# Mutating a minibinder against a Spizellomycetales F5/8 type C domain

The target was an F5/8 type C domain-containing protein from Spizellomycetales.

Target sequence, possibly one domain of the protein: MPAQENLALASAGAKISMATSWHLVHKAENTIDSNNKTFWVTTGLFPHELILTLPQVVTVRKIIITSMKVARWTVESSVAEKPQLFEPFTEQDVEDADQSIQTVTLLSSNPETLARHLRLIIAKGHAPFTSVHKVIVYGDPVSSAG

Starting minibinder: HLSPEERQRKKERLLAELLRLMAEALERYPAAAPVRVTRYPDTGEVIGPPNEDYDALMAVLDVLFAEFEARVAQ

Predicted starting complex, target first:
Amino acid sequence: MPAQENLALASAGAKISMATSWHLVHKAENTIDSNNKTFWVTTGLFPHELILTLPQVVTVRKIIITSMKVARWTVESSVAEKPQLFEPFTEQDVEDADQSIQTVTLLSSNPETLARHLRLIIAKGHAPFTSVHKVIVYGDPVSSAG
Amino acid sequence: HLSPEERQRKKERLLAELLRLMAEALERYPAAAPVRVTRYPDTGEVIGPPNEDYDALMAVLDVLFAEFEARVAQ
Repeated sequence: MPAQENLALASAGAKISMATSWHLVHKAENTIDSNNKTFWVTTGLFPHELILTLPQVVTVRKIIITSMKVARWTVESSVAEKPQLFEPFTEQDVEDADQSIQTVTLLSSNPETLARHLRLIIAKGHAPFTSVHKVIVYGDPVSSAG
Repeated sequence: HLSPEERQRKKERLLAELLRLMAEALERYPAAAPVRVTRYPDTGEVIGPPNEDYDALMAVLDVLFAEFEARVAQ
């Protein structure tokens, strides 16, 4: 199996373009910092969302998210220059892992789906507050065949 | 003295407790629940008018976060 590189790292140029829940320390940028000790915490009413902007257009094969108390992920994608014009990508109910971190693998229904931006929506939670620890995106940059 | 696996299980228990304590704190500040604070890191823009209950809740959550970090470090 070929090695996979996480396309959703701030060190690789990915960034968080928007988040609907804010805390100075537990901010959404923590989900792409490769530091397994940090996390984003949501506040307030669902739904909550963050927009991940990749440094280039990619095919998206899968998204892996670690979290706690999330009950449903809904994901939308966009190839636009700005994070707009989102279209459905996938969605999945997530089981409560009780006192454990959830690991969710979200697969594209169309493996050739292109994205520049991913809108990750916490549609429901098992508790009023959730945490999202890391977002990992595997796929292929749309590169020039040299 | 804790193995890496035992440390991870401890961290997960403490995180679950943190989320529960945050939920209990929200019950004291119910008008904070509908507040949404949207942040756009690229521009630094923050949208959403926090209210007094939201500010009070965040102050309590900051204490809970500090206690969580201290217990994880033990």

All structures and binding effects described here came from computation rather than measurement.

## Round 1: Pro34Val

Binder Pro34, in a loop, only grazed target Leu45. Computed against the starting design, Pro34Val was flat for binding. Valine made the same glancing contact, suggesting that little depended on the proline ring at this edge of the interface. The starting design remained the current lead.

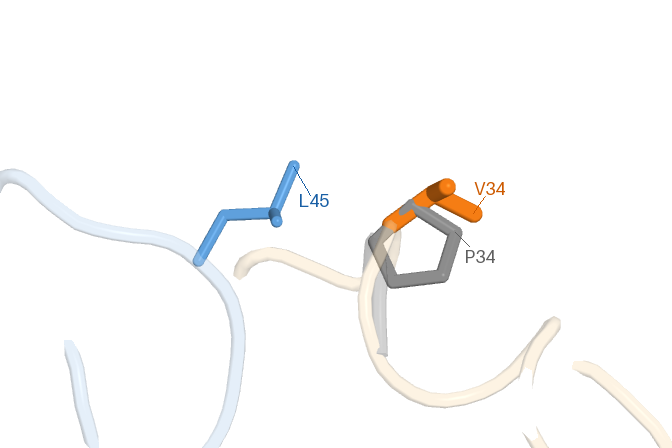
Pro34Val is shown beside target Leu45, with the old side chain gray, the new one orange and target residues blue. Here and below, any dashes link polar atoms that lie close in one sampled model; the text follows the consensus of the predictions, so the two can differ.

## Round 2: Glu12Pro+Arg39Glu

Binder Glu12, in the first helix, lay against target Ser100 and Ile101 and hydrogen-bonded to the Ile101 backbone. Binder Arg39, in the first strand, formed a backbone hydrogen bond with target Ala19, rested on Trp22 and made a salt bridge with Glu29.

The binder bearing both mutations was predicted to perform like the current lead, and they were not kept. Pro12 retained only contact with target Ile101. Glu39 brought a like charge near target Glu29 but still held Ala19 and Trp22, so the salt bridge appeared dispensable.

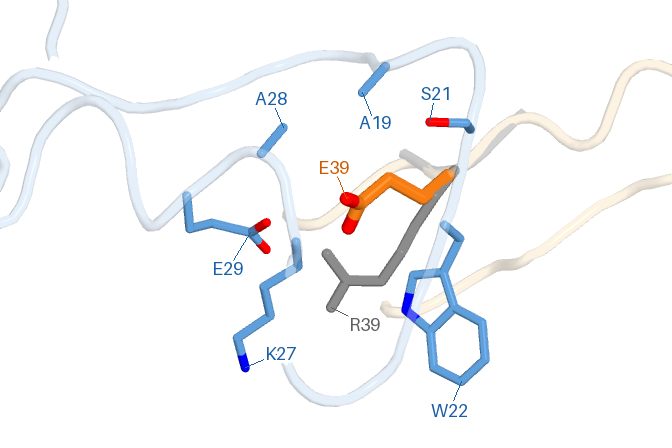
Arg39Glu is shown with nearby target residues, including Ala19, Trp22 and Glu29.

## Round 3: Val37Leu

Binder Val37, in the loop before the first strand, shared a backbone hydrogen bond with target Ser21. The Val37Leu variant, set against the current lead, was an equivalent binder in the prediction and was set aside. Leucine preserved that bond, which does not involve the side chain, and its extra carbon found no new partner.

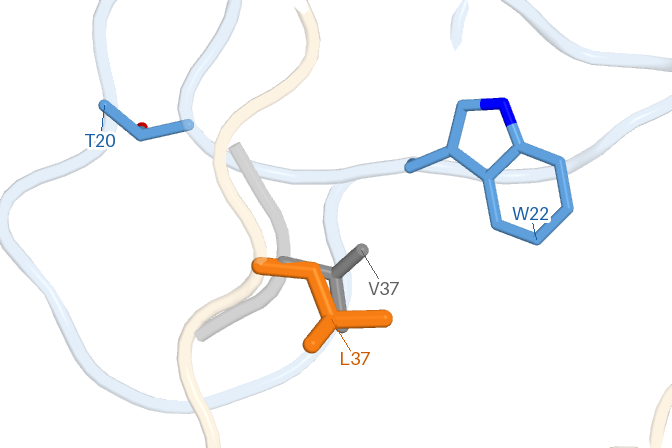
Val37Leu is shown near target Thr20 and Trp22.

## Round 4: Pro49Asn

Binder Pro49 sat in a loop with no persistent target contact. With Pro49Asn, the binder ended up with better predicted binding and became the current lead. Asparagine made no lasting contact either, so the contacts did not explain the gain. Replacing a rigid proline may have let the loop settle differently.

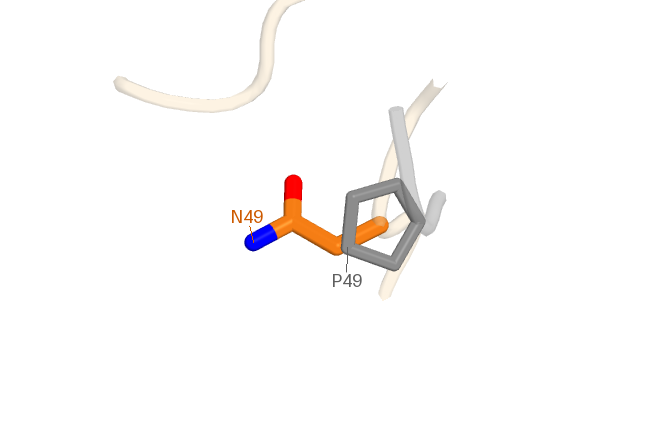
Pro49Asn is shown with no target residue close enough to be drawn.

## Round 5: Met22Val+Ala23Phe

In the binder's first helix, Met22 rested against target Val41 and Phe129, and Ala23 against Pro128. Computed against the current lead, Met22Val+Ala23Phe was strongly negative for binding and was rejected.

The variant could not be placed reliably on the target, leaving its contacts unknown. Valine may have been too short to replace methionine, or phenylalanine too large for alanine's space, but the pair did not separate these possibilities.

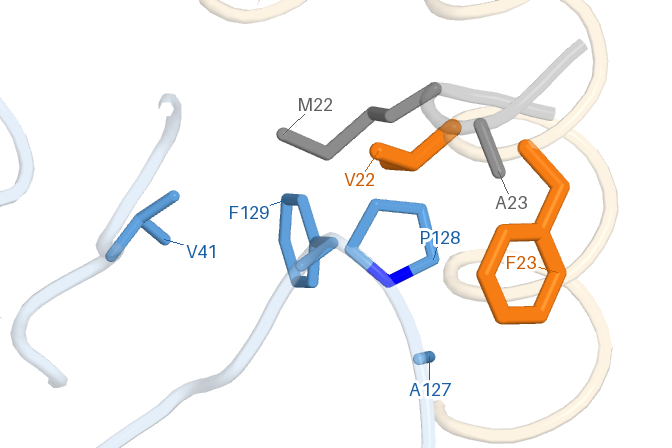
Met22Val+Ala23Phe is shown with target Val41, Ala127, Pro128 and Phe129.

## Round 6: Ala33Asn+Arg36Tyr

Binder loop residue Ala33 made a backbone hydrogen bond with target Leu45. Nearby, binder Arg36 lay against target Thr20 and hydrogen-bonded to the backbone of Leu45 and Pro47.

The binder bearing Ala33Asn+Arg36Tyr underperformed the current lead in the prediction and was dropped. Asn33 had no stable target contact, and Tyr36 only brushed target Thr20 and Pro47. A stiff ring may be poorly suited to reaching backbone carbonyls as arginine can, although either mutation could have caused the loss.

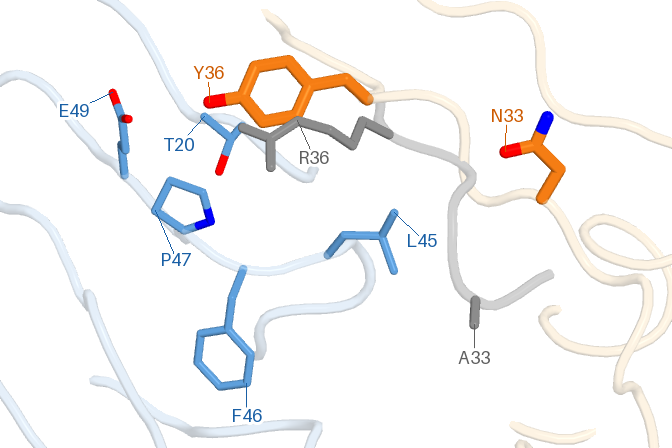
Ala33Asn+Arg36Tyr is shown with target Thr20, Leu45, Phe46, Pro47 and Glu49.

## Round 7: Arg36Gln+Arg39Met

Binder Arg36 engaged target Thr20, Leu45 and Pro47, while binder Arg39 engaged Ala19, Trp22 and Glu29. The Arg36Gln+Arg39Met variant was predicted to bind as well as the current lead and was not adopted.

Gln36 kept the contact with target Thr20 and the hydrogen bond to Pro47, suggesting that a neutral donor could stand in for arginine. Met39 gave up the salt bridge but retained target Ala19 and Trp22, again implying that positive charge was optional there.

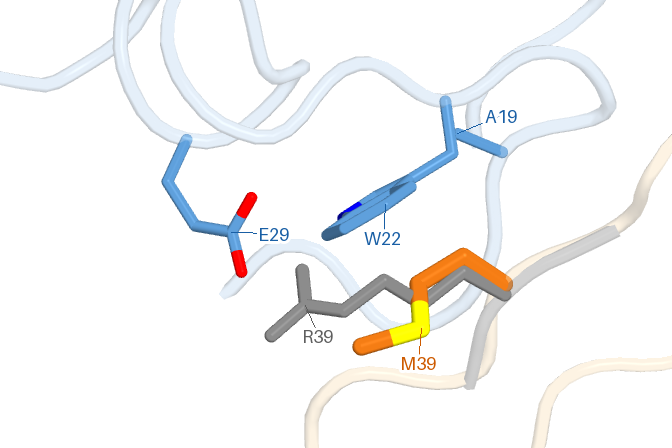
Arg39Met is shown with target Ala19, Trp22 and Glu29.

## Round 8: Arg36Met+Phe65Ile

Binder Arg36 hydrogen-bonded to the backbone of target Leu45 and Pro47. Binder Phe65, in the second helix, nestled against target His23, His26 and Val41. With Arg36Met+Phe65Ile, modelled binding ended up worse, and the current lead stood.

Met36, whose side chain cannot donate hydrogen bonds, merely skimmed target Thr20 and Leu45, while Ile65 reached only His23. Binder Ala33 and Val37 also lost their backbone bonds to the target. Either the missing donor or the missing ring could have been responsible.

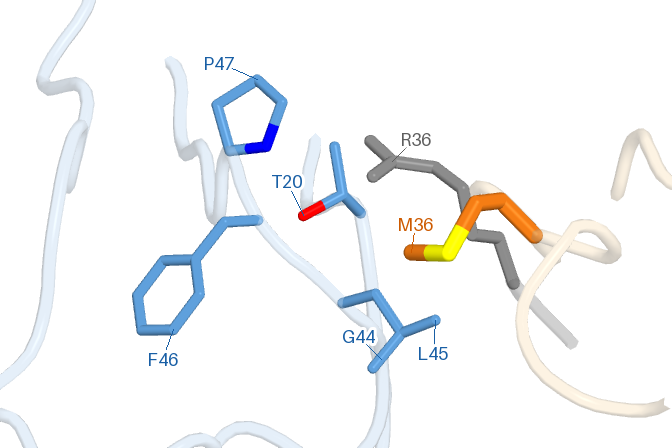
Arg36Met is shown with target residues including Thr20, Leu45 and Pro47.

## Round 9: Tyr40Val

Binder Tyr40, in the first strand, leaned on target Met18. Computed against the current lead, Tyr40Val was negative for binding and was discarded.

Valine no longer held the target, binder Thr38 lost its own contact with target Met18, and the backbone bonds from binder Ala33 and Val37 disappeared. Aromatic rings pair well with methionine, and this one probably helped seat the strand.

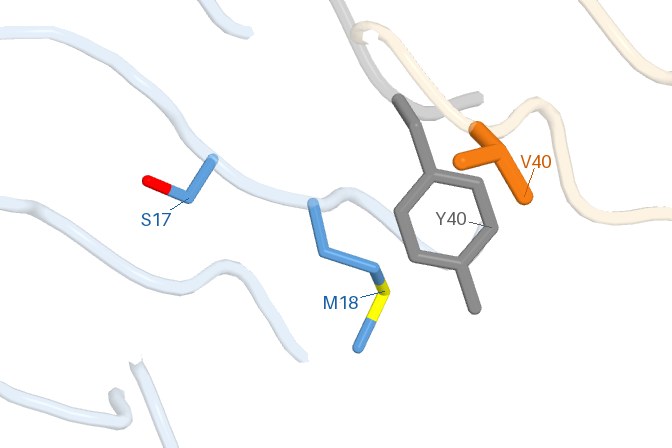
Tyr40Val is shown beside target Ser17 and Met18.

## Round 10: Ala33Gly

Binder Ala33 met target Leu45 through a backbone hydrogen bond. The binder bearing Ala33Gly was predicted to perform like the current lead, which was retained. Glycine lost that bond and only lightly contacted target Gly44 and Leu45. Neither the bond nor the methyl group seemed essential, which pointed tentatively to Arg36Tyr as the costlier mutation in round 6.

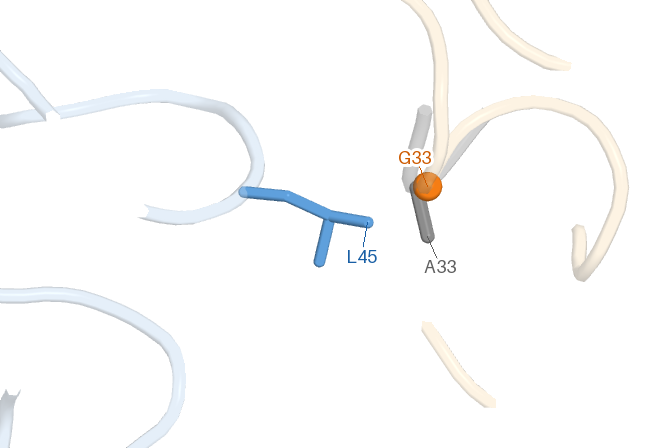
Ala33Gly is shown beside target Leu45.

## Round 11: Leu15Ser+Ala16Tyr

In the binder's first helix, Leu15 sat against target Phe39 and Met68, and Ala16 against Gln99. The Leu15Ser+Ala16Tyr variant, set against the current lead, was a weaker predicted binder and was not kept.

Ser15 reached only target Met68, although binder Leu18 now touched target Phe39. Tyr16 spread across target Lys69, Asp98 and Gln99. Its broader contact may not have repaid the loss of leucine from a hydrophobic patch, or its bulk may itself have been unwelcome.

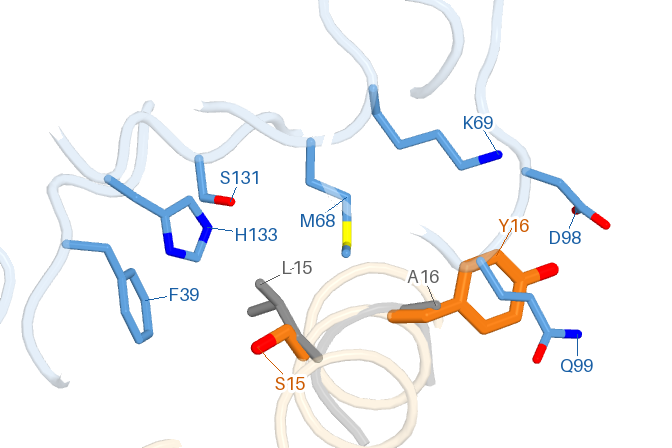
Leu15Ser+Ala16Tyr is shown with target residues including Phe39, Met68, Lys69, Asp98 and Gln99.

## Round 12: Arg39Lys+Tyr40Phe

On the binder's first strand, Arg39 contacted target Ala19, Trp22 and Glu29, and Tyr40 contacted Met18. With Arg39Lys+Tyr40Phe, the binder was expected to bind about as well as before, so the current lead was unchanged.

Lys39 kept target Ala19 and Trp22 without forming the salt bridge. Phe40 stayed on target Met18. Taken with the valine result, this suggested that the ring at binder position 40 mattered more than the hydroxyl.

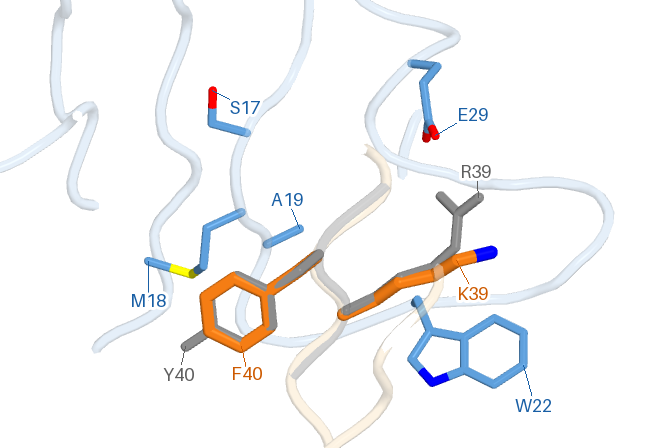
Arg39Lys+Tyr40Phe is shown with target Ser17, Met18, Ala19, Trp22 and Glu29.

## Round 13: Arg39Tyr+Leu57Tyr

Binder Arg39 bonded to the backbone of target Ala19, lay on Trp22 and paired with Glu29. Binder Leu57, in the second helix, scarcely reached target Phe129. Computed against the current lead, Arg39Tyr+Leu57Tyr was positive for binding. Both mutations joined Pro49Asn in the new lead.

Tyr39 kept target Ala19 and Trp22 while both resting against Glu29 and hydrogen-bonding to it. Tyr57 settled against target Thr43 and bonded to its backbone, and binder Met22 also gained contact with Thr43. Each tyrosine offered a broad ring and a polar tip, so either could have contributed. The gain came despite the loss of the backbone bonds from binder Ala33 and Val37.

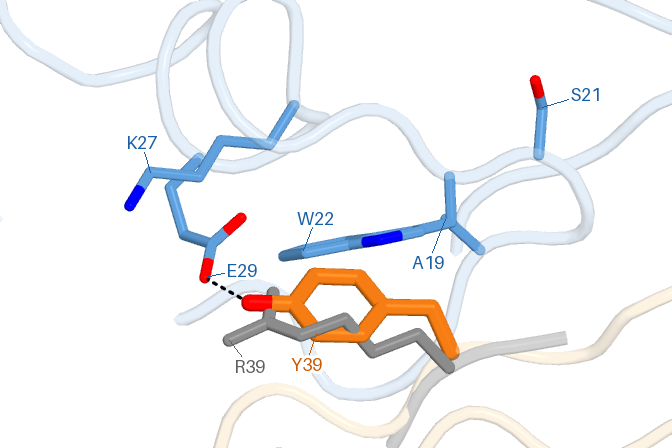
Arg39Tyr is shown with target residues including Ala19, Trp22 and Glu29.

## Round 14: Glu12Asp

In the current lead, binder Glu12 touched target Met68, Ser100 and Ile101 and hydrogen-bonded to the Ile101 backbone. The binder bearing Glu12Asp matched that lead in the prediction and was not carried forward.

The shorter aspartate kept only contact with target Ile101, much as proline had, suggesting a tolerant position. Binder Tyr57 also let go of target Thr43 without evident cost, casting some doubt on the importance of that contact.

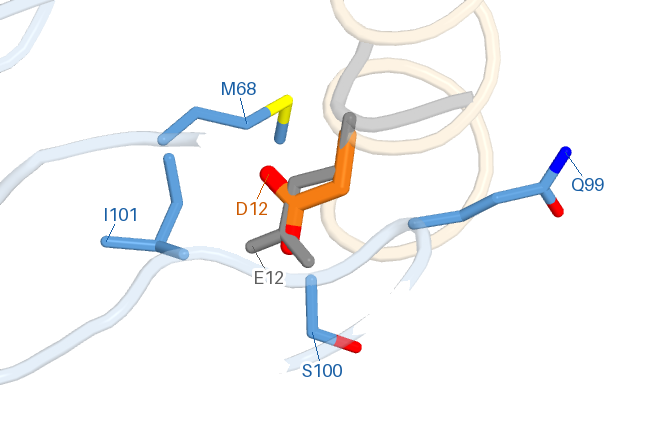
Glu12Asp is shown with target Met68, Gln99, Ser100 and Ile101.

## Round 15: Tyr39Asn

Binder Tyr39 lay against target Trp22 and Glu29 and hydrogen-bonded to Glu29 and the Ala19 backbone. The Tyr39Asn variant, set against the current lead, was a far weaker predicted binder and was rejected.

Asparagine retained only a faint contact with target Trp22, and even the backbone bond was lost. Arginine, glutamate, methionine, lysine and tyrosine had all preserved both. The position therefore seemed to need a side chain long enough to lie along the tryptophan, whatever its charge.

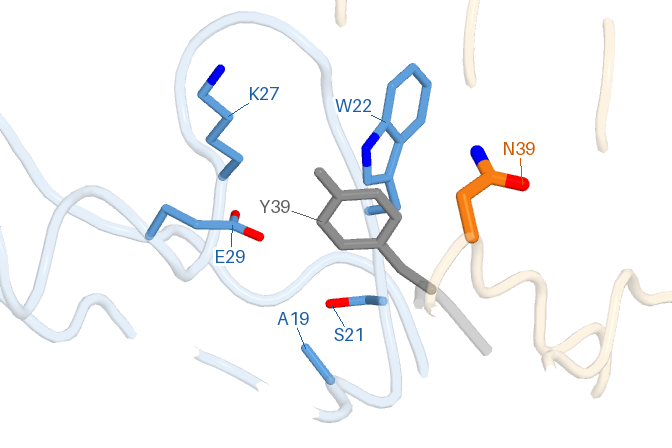
Tyr39Asn is shown with target residues including Ala19, Trp22 and Glu29.

## Round 16: Pro41Asp

Binder Pro41, in the loop after the first strand, fitted against target Ile16, Ser17 and Glu29. With Pro41Asp, predicted binding ended up worse, and the proline stayed.

Aspartate gained a salt bridge with target Lys15 and a backbone hydrogen bond with Ser17. However, it left Ile16 and placed a negative charge near Glu29. Glutamate at binder position 39 had tolerated a similar pairing, so losing proline's rigid, nonpolar fit may have mattered as much as repulsion.

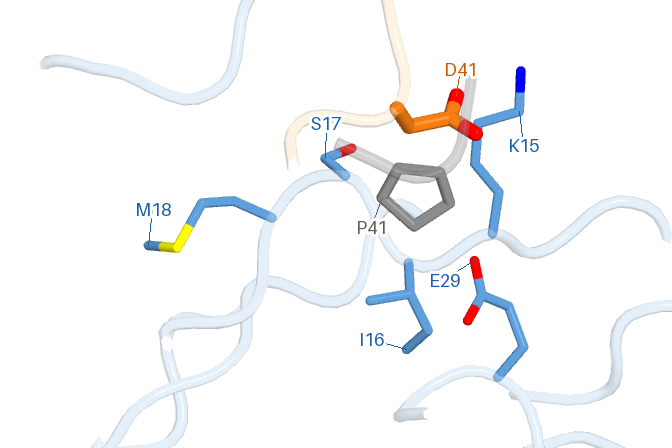
Pro41Asp is shown with target Lys15, Ile16, Ser17, Met18 and Glu29.

## Round 17: Phe68Asp

Binder Phe68, in the second helix, rested against target Phe39. Computed against the current lead, Phe68Asp was strongly negative for binding and was dropped.

Aspartate found no lasting partner on the target, and binder Glu12, Tyr39 and Val46 lost contacts elsewhere. A small charged group is a poor match for an aromatic surface. The scattered losses suggested that the ring also helped position the binder as a whole.

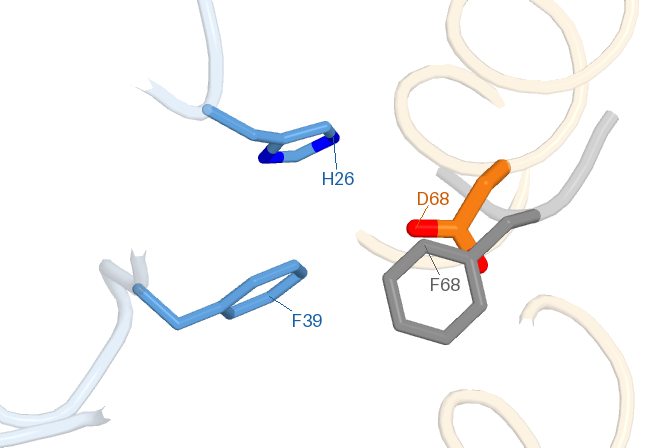
Phe68Asp is shown with target His26 and Phe39.

## Round 18: Leu19Ile

Binder Leu19, in the first helix, was tucked among target Met68, Lys69, Phe129 and Thr130. The binder bearing Leu19Ile was predicted to underperform the current lead and was not kept.

Isoleucine lost target Lys69, and binder Met22 and Tyr57 both came away from target Thr43. Isoleucine is the same size as leucine but branches closer to the backbone, so this site probably depended on shape as well as hydrophobicity.

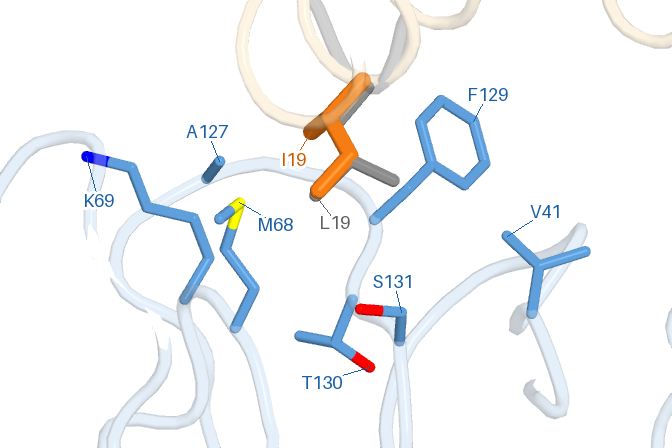
Leu19Ile is shown with target residues including Met68, Lys69, Phe129 and Thr130.

## Round 19: Met22Ser

Binder Met22 stretched from the first helix to target Val41, Thr43 and Phe129. The Met22Ser variant, set against the current lead, was a much weaker binder in the prediction and was discarded.

Serine reached only target Phe129, and binder Leu19, Ala33 and Tyr57 also lost interactions. The long, flexible methionine probably filled a space that a short polar residue could not. This was consistent with round 5, where valine had also shortened this side chain.

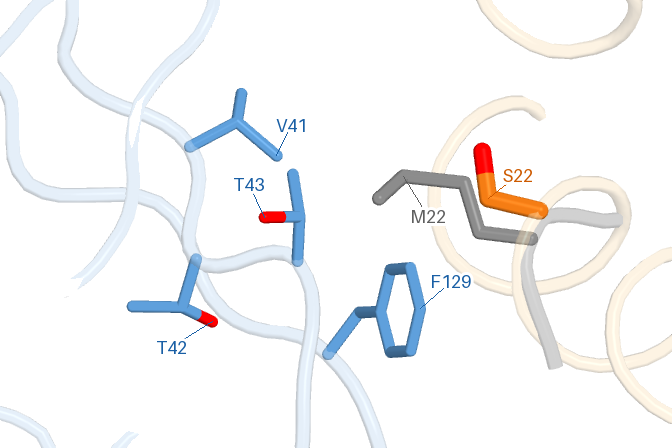
Met22Ser is shown with target Val41, Thr42, Thr43 and Phe129.

## The resulting design

The best design overall was the lead from round 13, carrying Arg39Tyr+Pro49Asn+Leu57Tyr. It was predicted to bind far better than the starting minibinder, with a confidently modelled interface.

Final sequence: HLSPEERQRKKERLLAELLRLMAEALERYPAAAPVRVTYYPDTGEVIGNPNEDYDAYMAVLDVLFAEFEARVAQ

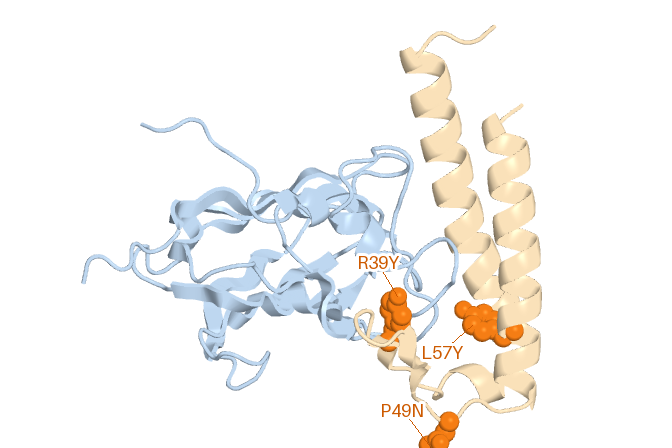
The whole final complex is shown with the target pale blue, the binder pale orange and the side chains that differ from the start as orange spheres.

## What this target wants from a binder

The predictions favored well-fitted hydrophobic side chains on the binder's helices: Leu19 among target Met68, Lys69, Phe129 and Thr130, Met22 across target Val41, Thr43 and Phe129, and Phe68 against target Phe39. Paired mutations gave less certain support for keeping binder Leu15 and Phe65, and a small residue at position 23.

Along the binder's strand, they favored a long or aromatic residue at position 39 to cover target Trp22 and preserve the backbone bond to Ala19. Tyrosine, which also bonded to target Glu29, did best there, in combination with binder Tyr57. They also favored a ring at binder position 40 against target Met18, proline at 41 and, more tentatively, a flexible hydrogen-bond donor at 36. Asparagine at 49 helped without a steady target contact, while positions 12, 33, 34 and 37 tolerated change.

The predictions argued most strongly against small polar residues at binder positions 22, 39 and 68. They also disfavored isoleucine at 19, valine at 40 and trading the close fit of Pro41 for a salt bridge.